Client: Which surface of the target does this binder cover?

Consultant: It covers one face of a helix, the neighboring loops and the edge of a second helix on an acylphosphatase from Lactobacillaceae. The structures and binding effects, however plausible, are computed rather than measured.

Client: The target sequence is: MAAVSLEVYGIVQGVGFRYTTKILADQIGIVGKVLNRSDGSVYIEAQGPSEKLAAFIEGVKASPSPAGRVDRVAIHSIPENSYTRFNVMYE

The starting design, an 88-residue minibinder with two helices, is: SMSEQERRDEREIIPQLYELAAIQNRAQELARRIRRLEREGKGGSEEARALRAQYEQVEREIEKREAERWEVVSRWMRGRVRRILARL

Predicted starting complex, target first:
Amino acid sequence: MAAVSLEVYGIVQGVGFRYTTKILADQIGIVGKVLNRSDGSVYIEAQGPSEKLAAFIEGVKASPSPAGRVDRVAIHSIPENSYTRFNVMYE
Amino acid sequence: SMSEQERRDEREIIPQLYELAAIQNRAQELARRIRRLEREGKGGSEEARALRAQYEQVEREIEKREAERWEVVSRWMRGRVRRILARL
């Protein structure tokens, strides 16, 4: 089990990014959260086995939304949290 | 690498994703307005009650649209996930 935060920049708001990120997370088996930030970025916390996290990160980098485009992702290790599912949230 | 079915699915879901995002932004704006009234001590006001009713209606619309699109988006995503896993 590991946990990361992802700060996602690009054309990532207004394109269904949060919804498709949840579907990606659920299909890979990742728990956590996703939300829009006021600076136009998307913030994600993702928790799961390391191999599943690697797959999730690759899915995010390629943009889970076919309408979006990811230009850059900043990734940091974070402490595990008590997540039981993957949720779309508000800032 | 995408199949013809996946390309068709992608064309179908893109406009739906724009529409869903717009509705979600509406919900977010309503939530911000409700929180502001609550901070101002007006959480019990008629204005706050009306905004909560609008918020609940928008949330039901979001859930309905997500459910209606779930099969197509999930099928499209499975192809994406399969290709990711094959490369790792």

Our template is always the best design so far. What happens with binder Tyr18 to Asn and Met77 to Phe?

Consultant: Tyr18, in the first helix, rests on target Val15 and Ala67. Met77, in the second, lies against target Thr20, Ile23, Leu24, Gln27 and Pro64. The mutant ranks far lower. Phe keeps most of those contacts while Asn only grazes the loops, so losing the tyrosine may matter, though neither mutation is isolated.

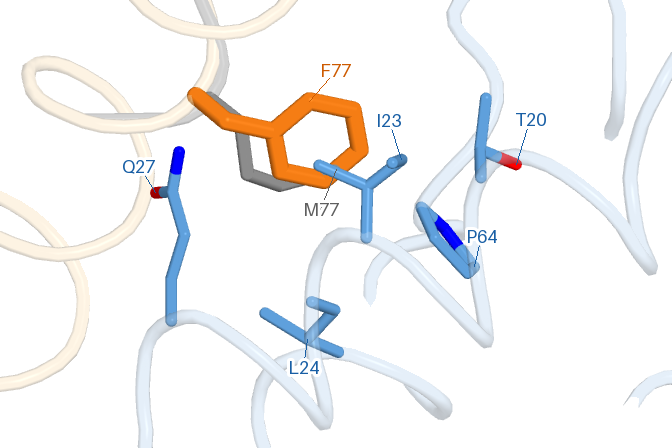
Met77 to Phe beside target Thr20, Ile23 and Leu24, with the old side chain gray, the new one orange and target residues blue. Each close-up shows one of several predicted models, with close polar atoms joined by dashes; the text counts only contacts that most of the models share.

Client: And Leu17 to Val with Arg80 to Val?

Consultant: Leu17 touches target Gly16, Tyr19, Thr20 and Pro66, and Arg80 hydrogen bonds to the target's Ser63 backbone. Predicted binding is essentially unchanged. Val17 meets target Val15 instead and Val80 makes no lasting contact, so neither original side chain seems indispensable.

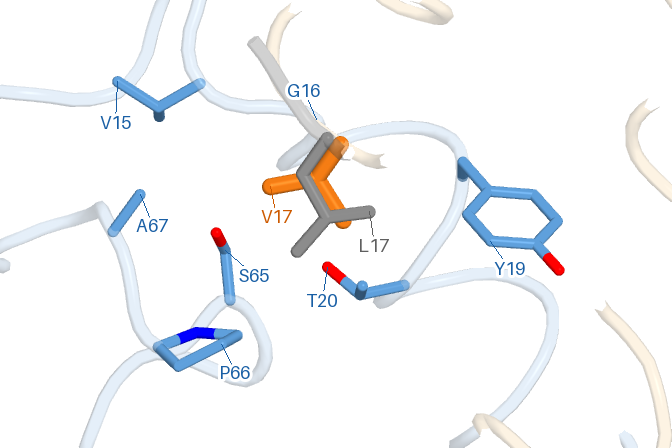
Leu17 to Val near target Val15, Tyr19 and Pro66.

Client: What about Tyr18 to Gln and Trp76 to Tyr?

Consultant: Tyr18 covers target Val15 and Ala67, and Trp76 covers target Pro64 and Pro66. This is a predicted loss. Gln hardly reaches the target and Tyr76 keeps only Pro66, suggesting that the loops are less well covered.

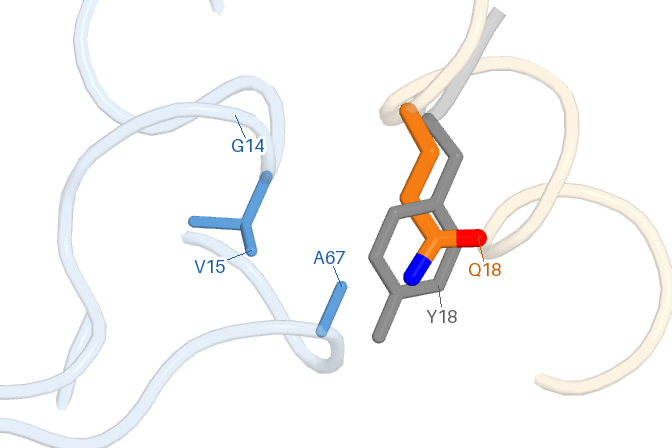
Tyr18 to Gln beside target Gly14, Val15 and Ala67.

Client: Suppose we take Tyr18 to Arg, Ala27 to Met and Arg69 to Lys.

Consultant: Tyr18 has its loop contacts, while Ala27 skims target Tyr90 and Arg69 skims target Tyr19. The mutant ranks about level, so the template stays. The new arginine makes little contact, but binder Met27 and Gln24 engage target Tyr90, perhaps compensating.

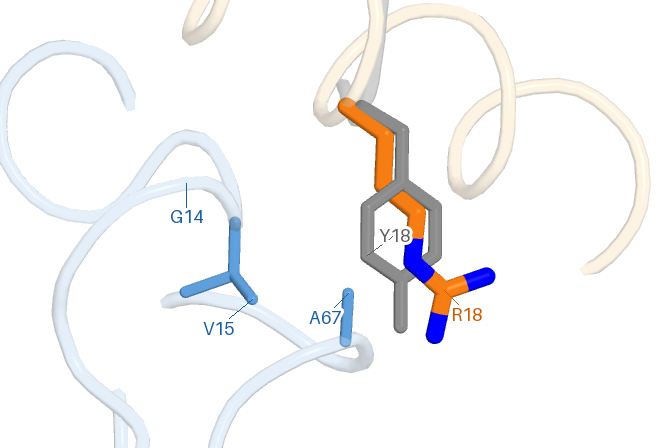
Tyr18 to Arg beside target Gly14, Val15 and Ala67.

Client: How do Met77 to His and Leu88 to Val fare?

Consultant: Met77 occupies the patch around target Ile23, and the terminal Leu88 touches target Ala54 and Ala55. The pair is computed to be unfavorable. His hydrogen bonds to the backbone of target Thr20 and Pro64, and Val88 loses contact. A polar ring may suit this greasy patch poorly, or the shorter terminal side chain may be responsible.

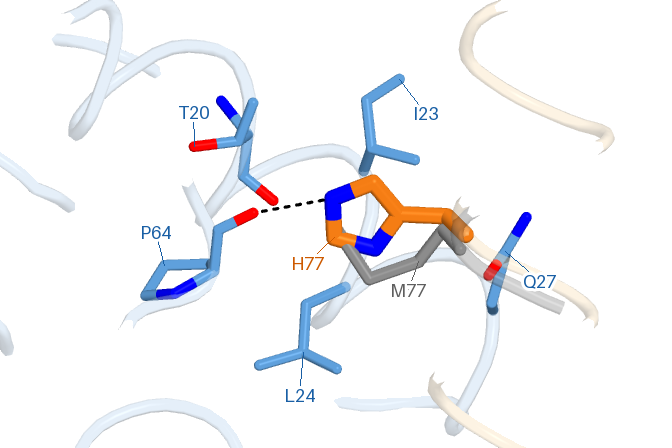
Met77 to His among target Thr20, Ile23 and Pro64.

Client: And Leu17 to Arg, Arg80 to Leu and Leu88 to Tyr?

Consultant: Leu17 sits between target Tyr19 and Pro66, Arg80 bonds to target Ser63, and Leu88 meets target Ala54 and Ala55. This mutant is expected to be a much weaker binder. It has no reliable modelled placement, so burial of a charge at position 17 is only a possible cause.

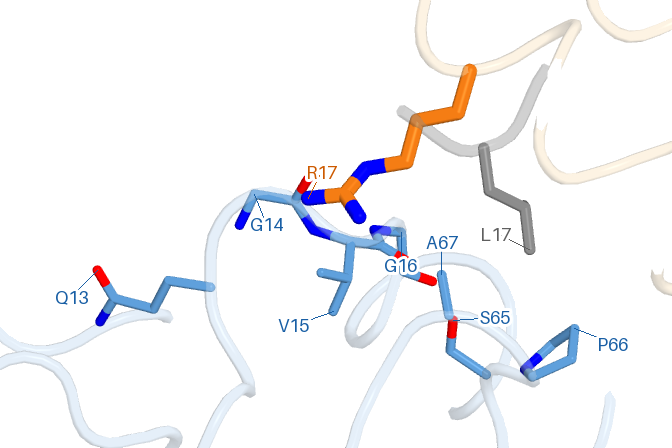
Leu17 to Arg, laid onto the template's pose, near target Val15, Gly16 and Pro66.

Client: What do Ile14 to Thr and Arg65 to His do?

Consultant: Ile14 leans on target Pro66, while Arg65 has no steady partner on the target. Predicted binding is improved, and this becomes the template. Thr14 only brushes target Pro66 and Ala67, and His65 stays clear, so local contacts don't explain it. Farther away, binder Gln24 and Ala27 settle against target Tyr90, and Arg35 against target Glu91.

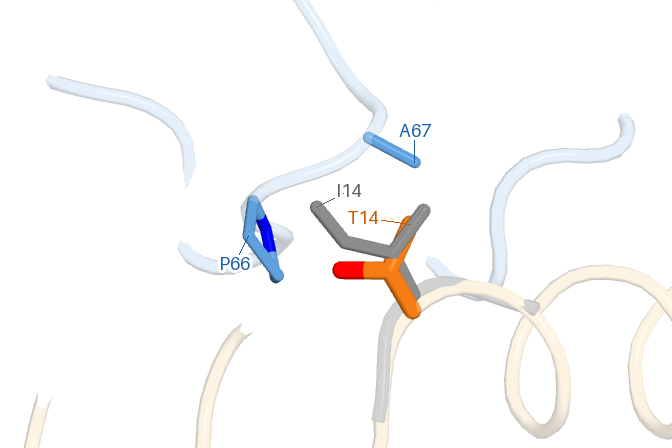
Ile14 to Thr beside target Pro66 and Ala67.

Client: What about Gln28 to Asp, Glu66 to Val and Trp76 to Tyr?

Consultant: Gln28 hydrogen bonds to target Arg18 and touches target Tyr90. Glu66 lies on target Tyr19, and Trp76 on target Pro64 and Pro66. The mutant ranks higher, and all three mutations enter the template. Asp28 forms a salt bridge with Arg18, Val66 offers Tyr19 a nonpolar surface, and Tyr76 keeps Pro66. Binder Ala31 and Tyr55 also reach Tyr90, and Arg32 reaches target Glu91. The charge pairing plausibly helps, but cannot take sole credit.

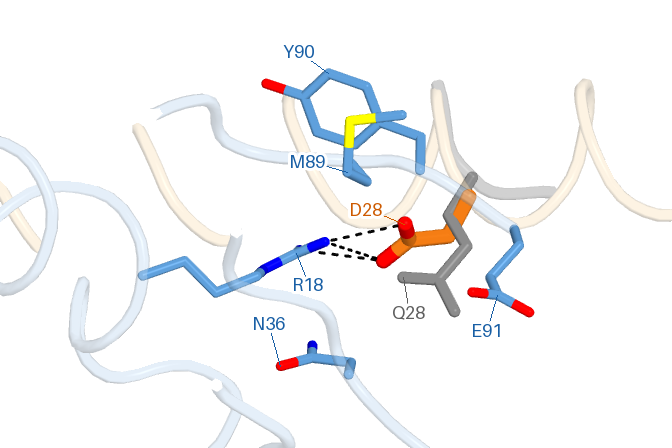
Gln28 to Asp near target Arg18 and Tyr90.

Client: And Thr14 to Ile, Asp28 to Gln and Tyr76 to Trp?

Consultant: Thr14 brushes target Pro66 and Ala67, Asp28 pairs with target Arg18, and Tyr76 rests on Pro66. Predicted binding is reduced. Ile and Trp recover their proline contacts, but Gln offers Arg18 only a hydrogen bond, and the newest contacts with target Tyr90 and Glu91 vanish. That end of the interface may matter more than extra proline packing.

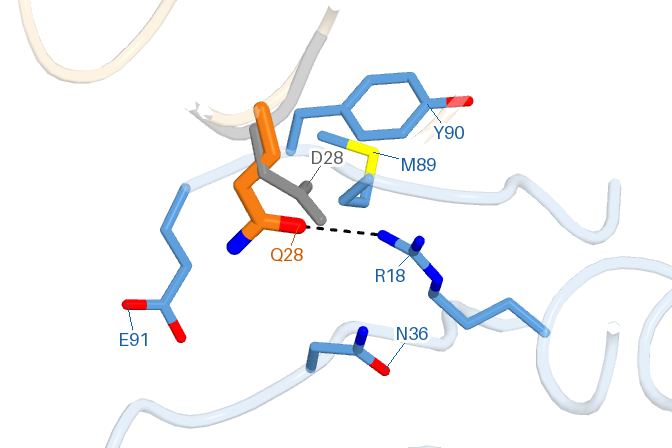
Asp28 to Gln near target Arg18, Tyr90 and Glu91.

Client: What follows from Tyr18 to Asn, Ile62 to Trp and Met77 to Gln?

Consultant: Tyr18 contacts target Val15 and Ala67, Ile62 target Tyr90, and Met77 target Thr20 and Ile23. The result is a large predicted loss. No trustworthy arrangement emerges, possibly because three separate packing sites are disturbed at once.

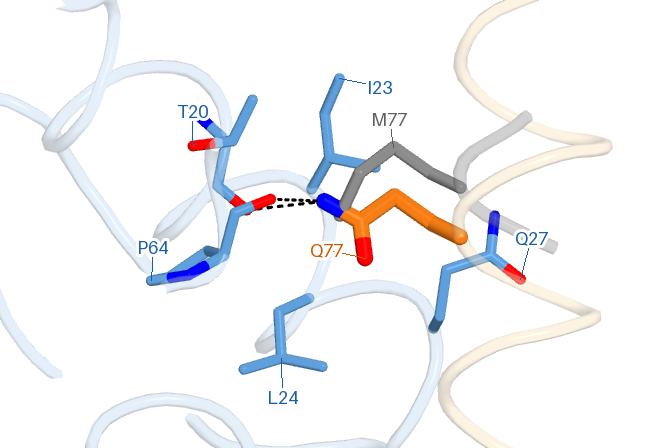
Met77 to Gln with target Thr20, Ile23 and Leu24.

Client: How about Arg35 to Gly with Met77 to Leu?

Consultant: Arg35 lies along target Glu91 and hydrogen bonds to its backbone, while Met77 meets target Thr20 and Ile23. The mutant is expected to be a weaker binder. Leu keeps both partners, but Gly gives up Glu91 and may loosen the helix. Leucine's branched shape could also contribute.

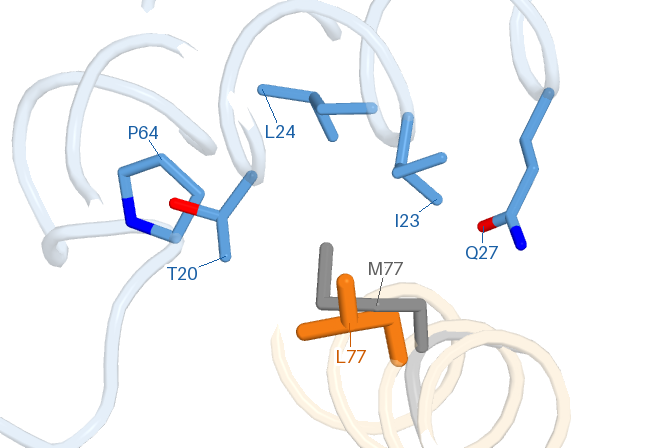
Met77 to Leu beside target Thr20 and Ile23.

Client: And Leu20 to Val with Arg35 to Met?

Consultant: Leu20 touches target Tyr19, and Arg35 holds target Glu91. Predicted binding is about the same, and the template stands. Both replacements keep their packing partners, so the lost hydrogen bond to Glu91 looks dispensable.

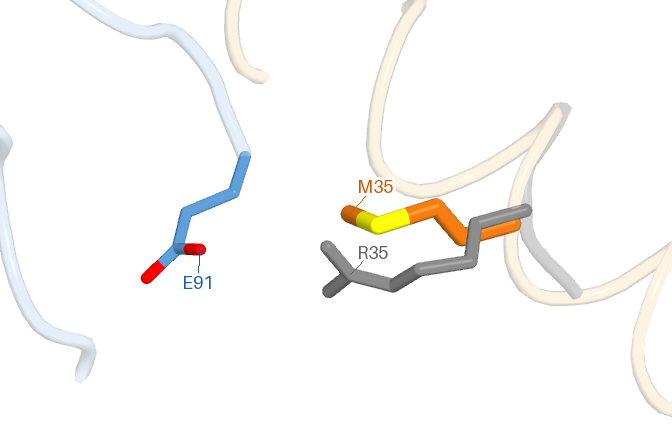
Arg35 to Met beside target Glu91.

Client: What of Ala27 to Met, Val66 to Lys and Val81 to Met?

Consultant: Ala27 contacts target Tyr90, Val66 target Tyr19, and Val81 target Leu24 and Gln27. The set is computed to be neutral and is not kept. Those contacts persist, and Met81 adds target Ile28 while binder Ile62 leaves Tyr90. These sites apparently have room for longer side chains.

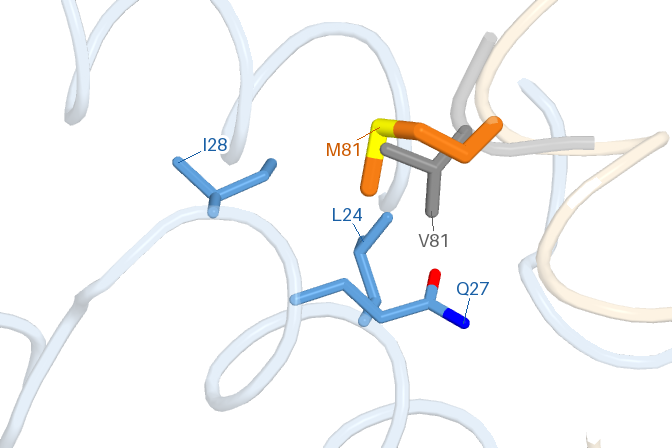
Val81 to Met near target Leu24, Gln27 and Ile28.

Client: Suppose it is Tyr18 to Phe, Arg32 to Tyr and Trp70 to Leu.

Consultant: Tyr18 sits on target Val15 and Ala67, Arg32 on target Glu91, and Trp70 on target Ile23. The mutant ranks alongside the template without replacing it. Phe preserves both loop contacts, suggesting that the ring matters more than the hydroxyl. Tyr32 and Leu70 make only glancing contact, at no evident net cost.

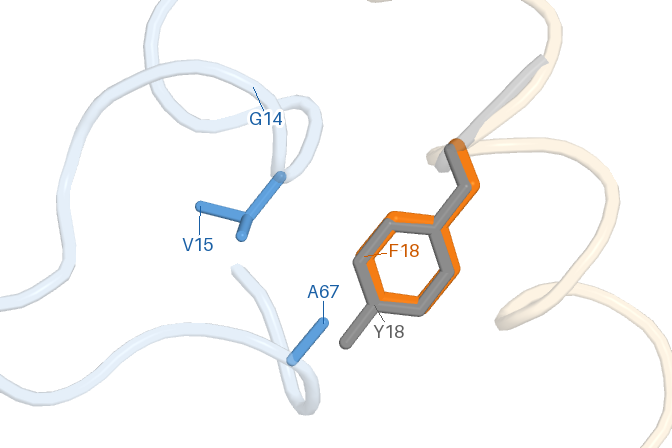
Tyr18 to Phe beside target Val15 and Ala67.

Client: And Asn25 to Val, Ala27 to Arg and Arg32 to Lys?

Consultant: Asn25 lightly touches target Gly14, Arg18 and Asn36, Ala27 meets target Tyr90, and Arg32 meets target Glu91. Together the mutations are computed to be unfavorable. Val25 and Lys32 lose contact, and Arg27 keeps Tyr90 but approaches target Arg18, which probably repels it. Binder Gln24 and Ile62 also leave Tyr90.

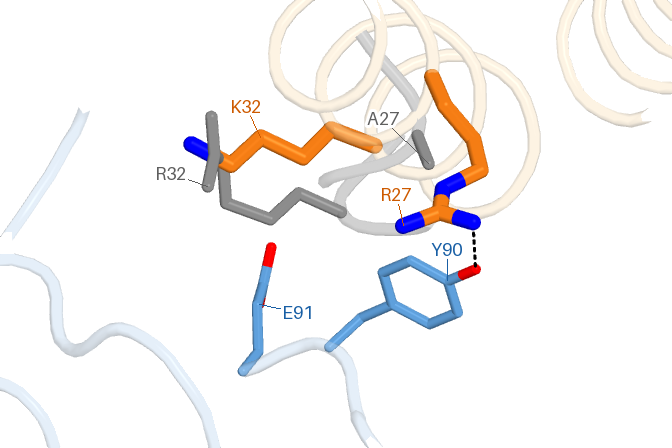
Ala27 to Arg and Arg32 to Lys near target Tyr90 and Glu91.

Client: What happens with Leu20 to Ile and Ile62 to Asp?

Consultant: Leu20 rests against target Tyr19, and Ile62 against target Tyr90. Predicted binding is greatly reduced. Ile20 keeps its partner, but Asp62 scarcely reaches Tyr90, and neighboring contacts with that ring and target Glu91 disappear. Replacing nonpolar support with a charge is the likelier cause, though it is not isolated.

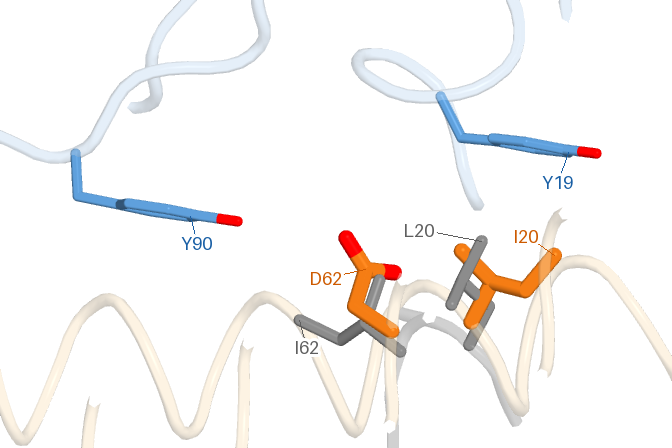
Leu20 to Ile and Ile62 to Asp with target Tyr19 and Tyr90.

Client: Which design is best overall?

Consultant: It is the template carrying Ile14 to Thr, Gln28 to Asp, Arg65 to His, Glu66 to Val and Trp76 to Tyr, which ranks far higher than the start.

Its sequence is: SMSEQERRDEREITPQLYELAAIQNRADELARRIRRLEREGKGGSEEARALRAQYEQVEREIEKHVAERWEVVSRYMRGRVRRILARL

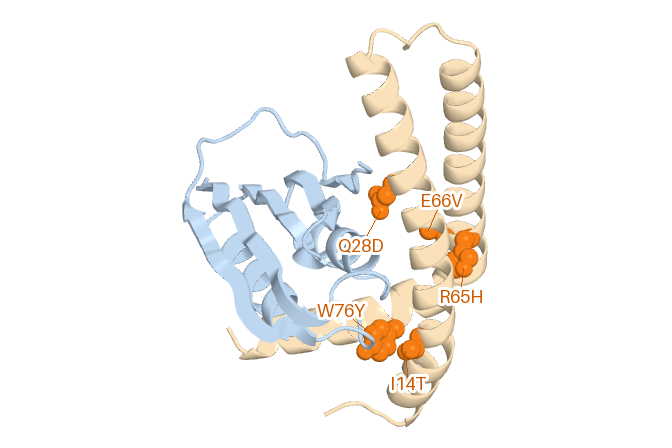
The final complex, with the target pale blue, the binder pale orange and side chains that differ from the start as orange spheres.

Client: So what does this target want from a binder?

Consultant: The predictions favor broad nonpolar packing with a well-placed charge. On the binder, that means an aromatic ring at 18 over target Val15 and Ala67, Met77 against target Thr20 and Ile23, and Asp28 facing target Arg18. Target Tyr90 is best surrounded by uncharged side chains such as binder Ile62, Tyr55 and Ala27, while aliphatic residues at binder positions 17 and 20 cover the area around target Tyr19. Binder positions 66, 80 and 81 appear more permissive.

The predictions argue against small or neutral polar replacements for Tyr18, polar residues at 77, Arg at 17 or 27, Asp at 62 and Gly at 35. Every mutant combines mutations, so each of these preferences remains an inference.